The target was a DUF2007 domain-containing protein from Pseudomonadota, or possibly one domain of it. The binding site lay mainly on two helices, where a hydrophobic patch was bordered by charged and polar side chains.

Target sequence: MKIVYRAENIIDANLVKGALEIEGITAFVSGEYLTGAAGELPCWNLVAVMVADHDVERAAPIAGRIDLALREQRAQNDGLAGEALPA

Starting design, a 92-residue minibinder: QESKEIANEIKQLIRMITNAIKRLARAAKAGNDEDEDEVAERLYLIFMLAMYRIRELPKESGSKRAARLYRRAKRLKRRAEALYRRFKRRKR

Here is the predicted structure of the unmutated complex.
């Protein structure tokens, strides 16, 4: 097993896992912490998405594309807050 | 408690879907702006993954609030797909 994505939170990790599953790659989310058990955690990548060693080459570009999209989602969130949905 | 967590996750995923819809609408109005189009494509990808995740979440353990949020996500899905088809047709 190798890490192909280090997520900032569990929601992002599950989105990357979903993307890999859609492409036919089995993926696992590891490093989940028990809620409340650890208190405050460092803000760096505690949640990881992992794949089998033979899937790494195929999975890494996919995870990278999702990571870029997730970063853009955060950047757009502040600019789009409170806007009405188009009809 | 578990149903509250499910509802909160669906709410977060709906925010992601809503942002994707807003961006797709902007790209559809902006014409052929390559940078806007690339951002719109990436946000549509987030929309698809958010919908996939919502479909994975257990429906039986959800509250009435989670069920209402799920139905809202389905309506937004139809809107997003229609916008995306219009956006893709315009790009040609």

All structures and binding effects described here were computed, and none was measured.

At the outset, the binder's second helix laid Leu45, Ile46 and Leu49 across target Leu15, Ala19, Ile66, Ala69 and Leu70. Its first helix reached from target Ile11 past Gln73 to the C-terminal tail.

## Round 1: Ile10Val

Ile10Val greatly weakened predicted binding, and the starting design remained the current lead. Binder Ile10, in the first helix, had no persistent contact with the target, yet the variant could not be placed with confidence. The contacts did not explain this.

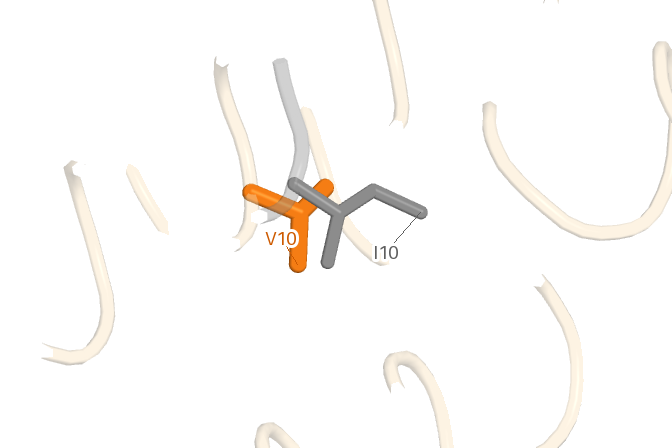
Ile10Val overlaid on the earlier pose, with the old side chain gray and the new one orange; target residues, blue in close-ups, are too distant to appear. These views use one predicted model apiece and draw its polar contacts as dashes; the text follows the consensus of the predictions, so the two can differ.

## Round 2: Leu43Gln

With Leu43Gln, predicted affinity rose sharply, making this the current lead. Leucine, in the binder's second helix, had simply rested against target Gln73. Glutamine kept that packing and added hydrogen bonds to Gln73 and the backbone of target Ala69. An amide probably suited this polar edge better than a hydrocarbon, even though binder Tyr52 lost its hydrogen bond to target Glu21.

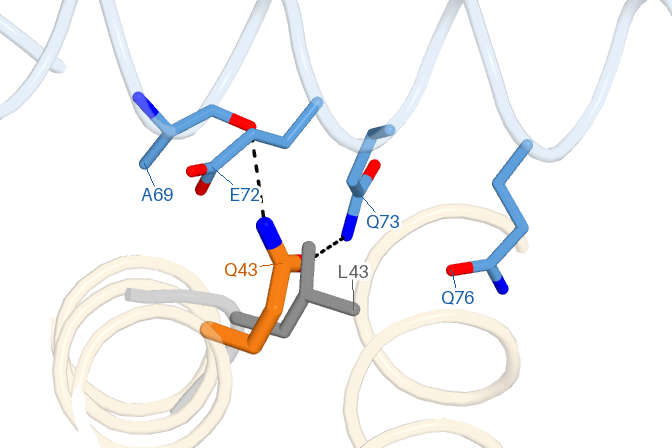
Leu43Gln with target Ala69, Glu72, Gln73 and Gln76.

## Round 3: Ala20Glu/Leu49Phe

Ala20Glu/Leu49Phe was predicted to diminish binding severely and was discarded. Binder Ala20 had only grazed target Gln73, while Leu49 sat against target Ala19 and Ile66. No reliable pose emerged. A ring may have crowded the hydrophobic patch, or glutamate may have fitted poorly in alanine's space.

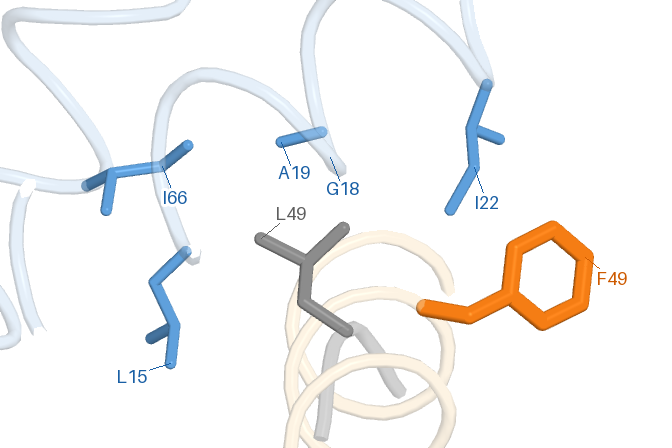
Leu49Phe with target Leu15, Gly18, Ala19, Ile22 and Ile66.

## Round 4: Gln43Ile/Leu45Asp

Predicted binding was much weaker with Gln43Ile/Leu45Asp, so the current lead stood. Ile43 still touched target Gln73 but could not make glutamine's hydrogen bonds. Asp45 exchanged leucine's packing on target Arg65 for a salt bridge. The new ion pair apparently did not repay the lost interactions, though the cost could not be divided between the replacements.

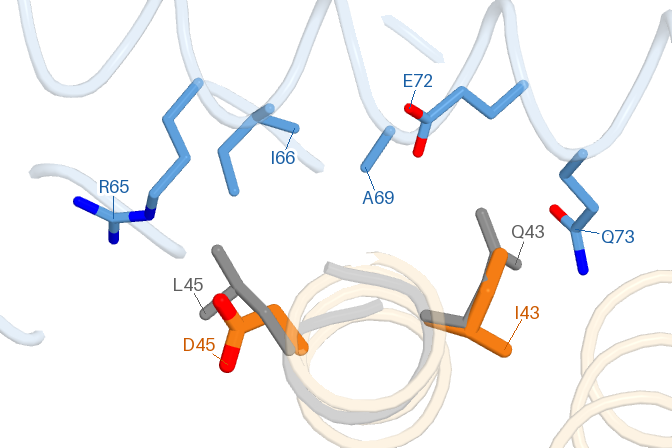
Gln43Ile/Leu45Asp with target Arg65, Ile66, Ala69, Glu72 and Gln73.

## Round 5: Met16Lys/Arg23Ala

Met16Lys/Arg23Ala was predicted to boost binding and became the current lead. In the binder's first helix, Lys16 preserved methionine's packing on target Leu15 and the backbone hydrogen bond with Gln73, while adding a salt bridge to target Asp12. Position 23 only brushed target Gln76, before and after. Binder Gln43 also gained a hydrogen bond to target Glu72. The salt bridge was a plausible source of the gain, but lysine was not tested alone.

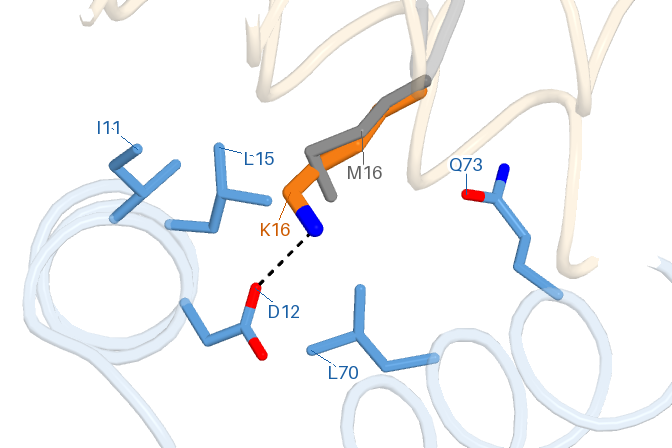
Met16Lys with target Ile11, Asp12, Leu15, Leu70 and Gln73.

## Round 6: Lys16Tyr/Lys22Arg

Lys16Tyr/Lys22Arg was predicted to be neutral and was not kept. Tyr16 reached target Asp12 with a hydrogen bond in place of the salt bridge and extended its packing to target Leu70. Arg22 settled against target Gln76, which lysine had hardly reached. Extra packing may have offset the lost charge, suggesting that position 16 could engage Asp12 in more than one way.

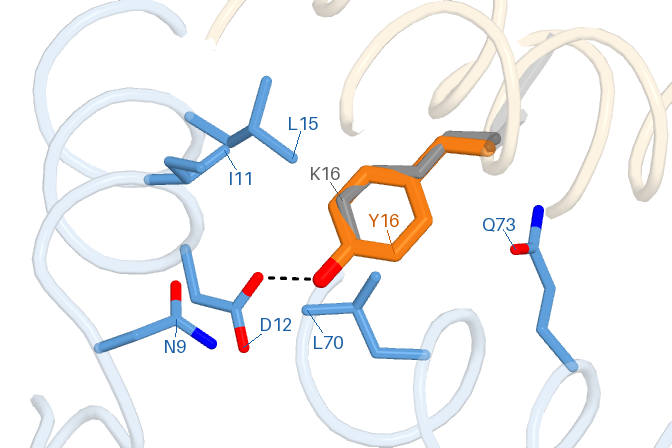
Lys16Tyr with target Asn9, Ile11, Asp12, Leu15, Leu70 and Gln73.

## Round 7: Arg42Phe/Arg53Gly

Predicted affinity fell steeply with Arg42Phe/Arg53Gly, which was dropped. Binder Arg42 had lain along target Arg65, Leu68 and Glu72, forming a salt bridge with the glutamate, and Arg53 had rested on target Asn14. The variant had no dependable pose. Phenylalanine could not form the ion pair, and glycine tends to destabilize helices, so either could have contributed.

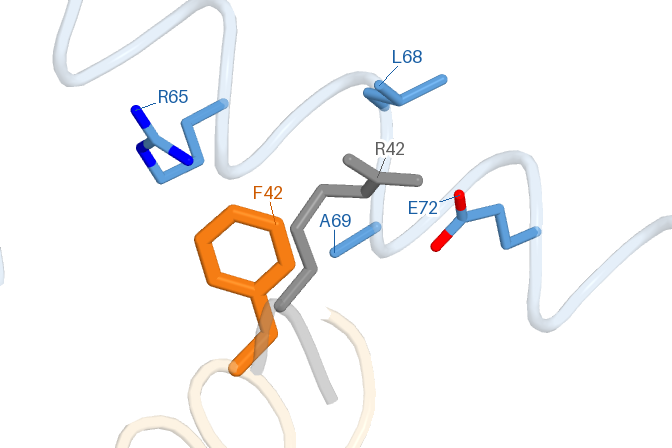
Arg42Phe overlaid on the earlier pose, with target Arg65, Leu68, Ala69 and Glu72.

## Round 8: Gln12Leu

Gln12Leu left predicted binding essentially unchanged, and the current lead was retained. Both side chains lay against target Ile11. Making this first-helix contact more hydrophobic brought no evident benefit, perhaps because it was peripheral.

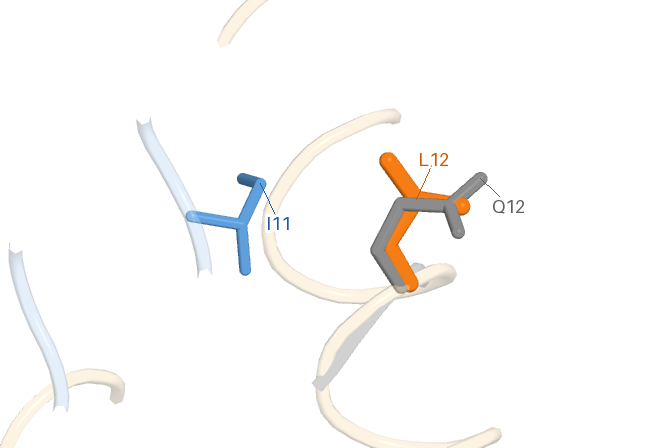
Gln12Leu with target Ile11.

## Round 9: Arg42Tyr/Ala50Phe

Arg42Tyr/Ala50Phe was predicted to be strongly deleterious and was set aside. Tyrosine removed the charge that had paired with target Glu72, while phenylalanine added bulk where binder Ala50 had just skimmed target Leu15. With no trustworthy pose, lost charge and crowding both remained possible causes.

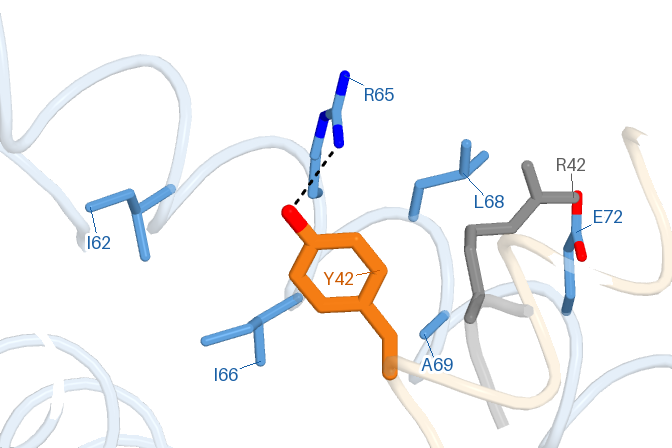
Arg42Tyr with target Ile62, Arg65, Ile66, Leu68, Ala69 and Glu72.

## Round 10: Arg53Leu/Lys59Arg

Arg53Leu/Lys59Arg made predicted binding far weaker and was not carried forward. Leu53 did not maintain arginine's contact with target Asn14, and binder loop position 59 had no lasting target contact in either form. The pose shifted, and binder Tyr52 came away from target Gly18 and Ile22. Arg53 may have steadied this end of the second helix, although its role was not isolated.

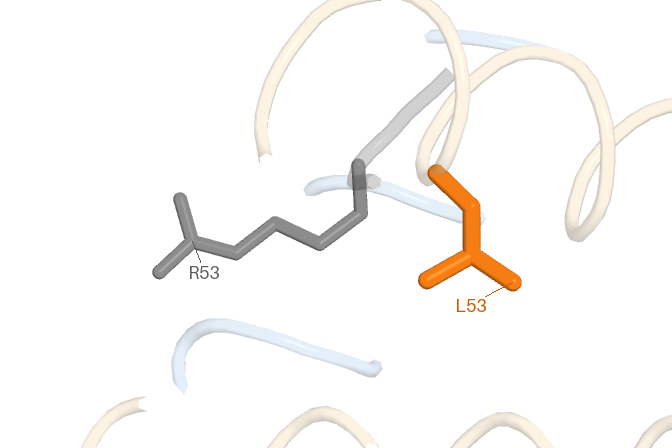
Arg53Leu with the old binder overlaid on the new pose and no target residue near enough to draw.

## Round 11: Leu13Gln/Ile46Leu

For Leu13Gln/Ile46Leu, predicted affinity fell a long way, leaving the current lead in place. Binder Leu13 had packed against target Ile11 and Leu15, and Ile46 against target Ala69 and Leu70. The modelled placement became uncertain. One replacement made a hydrophobic contact polar and the other moved a side-chain branch, and either might have spoiled a close fit.

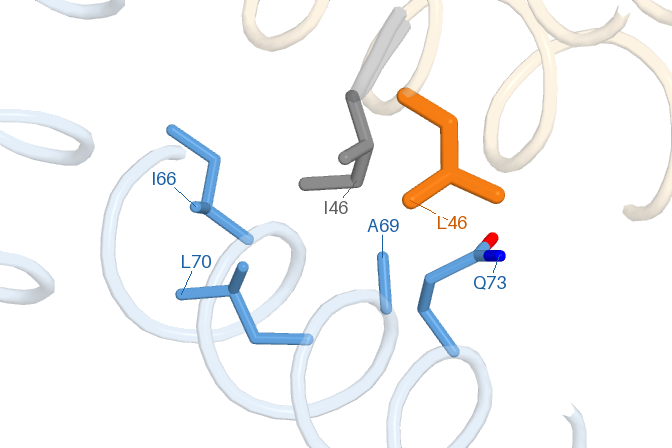
Ile46Leu with target Ile66, Ala69, Leu70 and Gln73.

## Round 12: Arg42Thr

Arg42Thr alone was predicted to diminish binding greatly and was rejected. Threonine still touched target Arg65 but lost Leu68 and the salt bridge to Glu72. Neighbouring binder Gln43 also lost its hydrogen bond to Glu72. This isolated the importance of Arg42 and, in keeping with the aromatic variants, suggested a need for both reach and positive charge.

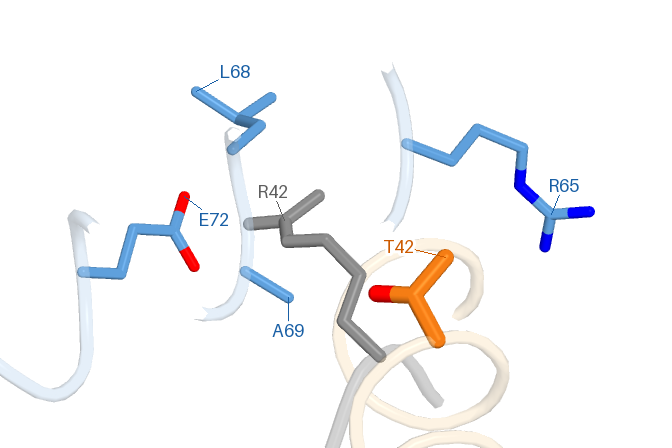
Arg42Thr with target Arg65, Leu68, Ala69 and Glu72.

## Round 13: Gln12Glu/Gln43Arg

Predicted binding was weaker with Gln12Glu/Gln43Arg, and the current lead held. Glu12 stayed against target Ile11. Arg43 still lay on target Gln73 and found a hydrogen bond to Gln76, but gave up those to Ala69, Glu72 and Gln73. Arginine was probably too long to reproduce glutamine's network, though the new negative charge at position 12 may also have mattered.

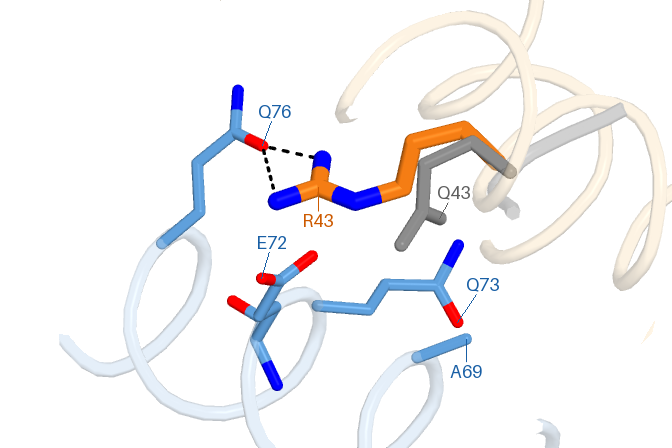
Gln43Arg with target Ala69, Glu72, Gln73 and Gln76.

## Round 14: Glu9Lys/Leu45Ile

Glu9Lys/Leu45Ile was predicted to be highly deleterious and went no further. Binder Glu9 had touched target Ile11, and Leu45 had leaned on target Arg65. No convincing pose was obtained, and the old contacts did not reveal whether the charge reversal or the altered branching was responsible.

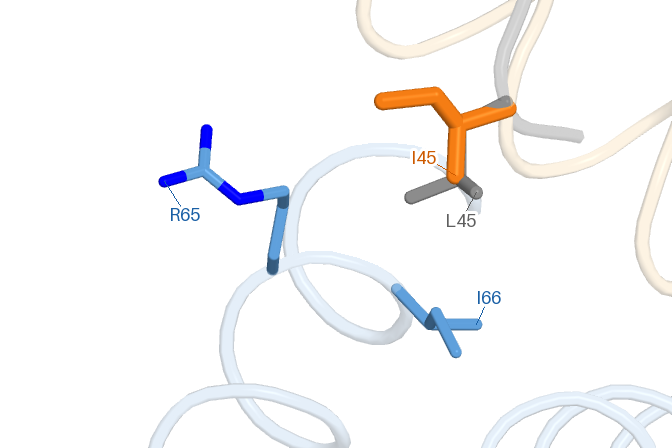
Leu45Ile overlaid on the earlier pose, with target Arg65 and Ile66.

## Round 15: Lys22Gly

Predicted affinity held about level with Lys22Gly, which was not adopted. The binder lost its faint contact from Lys22 to target Gln76, along with the backbone hydrogen bond between binder Asn19 and Gln76. Position 22 seemed to contribute little, consistent with the neutral round that included arginine there.

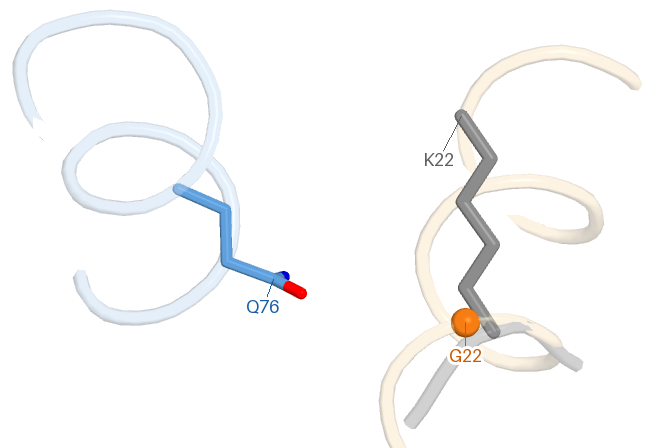
Lys22Gly with target Gln76.

## Round 16: Lys16Arg/Tyr52Arg

With Lys16Arg/Tyr52Arg, predicted binding was stronger, and the variant became the current lead. Arg16 kept the salt bridge to target Asp12 and the backbone hydrogen bond with Gln73, while its packing moved from Leu15 to Ile11. Arg52 lost tyrosine's contact with target Gly18, kept that with Ile22 and formed a salt bridge to Glu21. Binder Leu45 and Ile46 also gained packing on target Ile66. Each arginine thus met an acid beside a hydrophobic residue, a likely benefit, although neither could be credited separately.

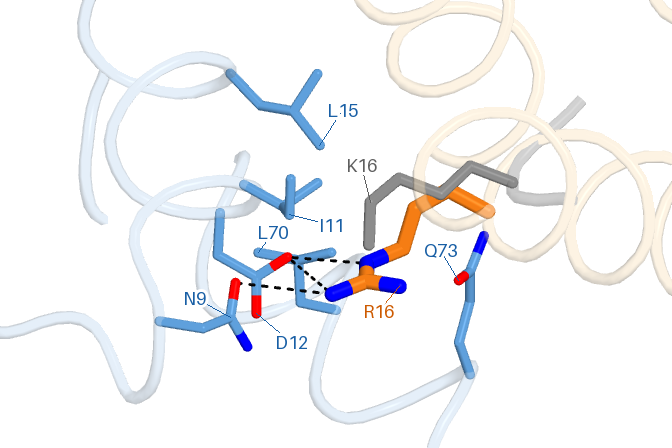
Lys16Arg with target Asn9, Ile11, Asp12, Leu15, Leu70 and Gln73.

## The resulting design

The best design overall came from round 16 and carried Met16Arg/Arg23Ala/Leu43Gln/Tyr52Arg relative to the start. Its predicted binding was much stronger than the starting design's, and its interface was modelled with confidence.

Final sequence: QESKEIANEIKQLIRRITNAIKALARAAKAGNDEDEDEVAERQYLIFMLAMRRIRELPKESGSKRAARLYRRAKRLKRRAEALYRRFKRRKR

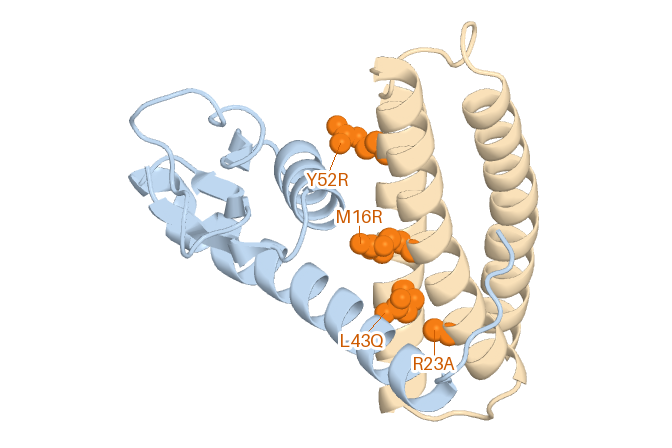
The final complex, with the target pale blue, the binder pale orange and side chains differing from the start as orange spheres.

The predictions favored a hydrophobic centre, with binder Leu45, Ile46 and Leu49 covering target Leu15, Ala19, Ile66, Ala69 and Leu70, and binder Leu13 against target Ile11. Around it they favored long, positive side chains facing the target's acids: binder Arg16 at Asp12, Arg52 at Glu21 and, best supported, Arg42 at Glu72. At binder position 43 they favored glutamine, whose amide bonded to target Glu72, Gln73 and the Ala69 backbone.

Binder position 22 appeared tolerant, and position 12 accepted leucine. The predictions argued against shortening Ile10 or replacing Arg42 or Gln43. More tentatively, since the evidence came from paired replacements, they argued against losing Arg53, adding aromatic bulk at positions 49 and 50, or changing the shape or polarity of the central aliphatic side chains.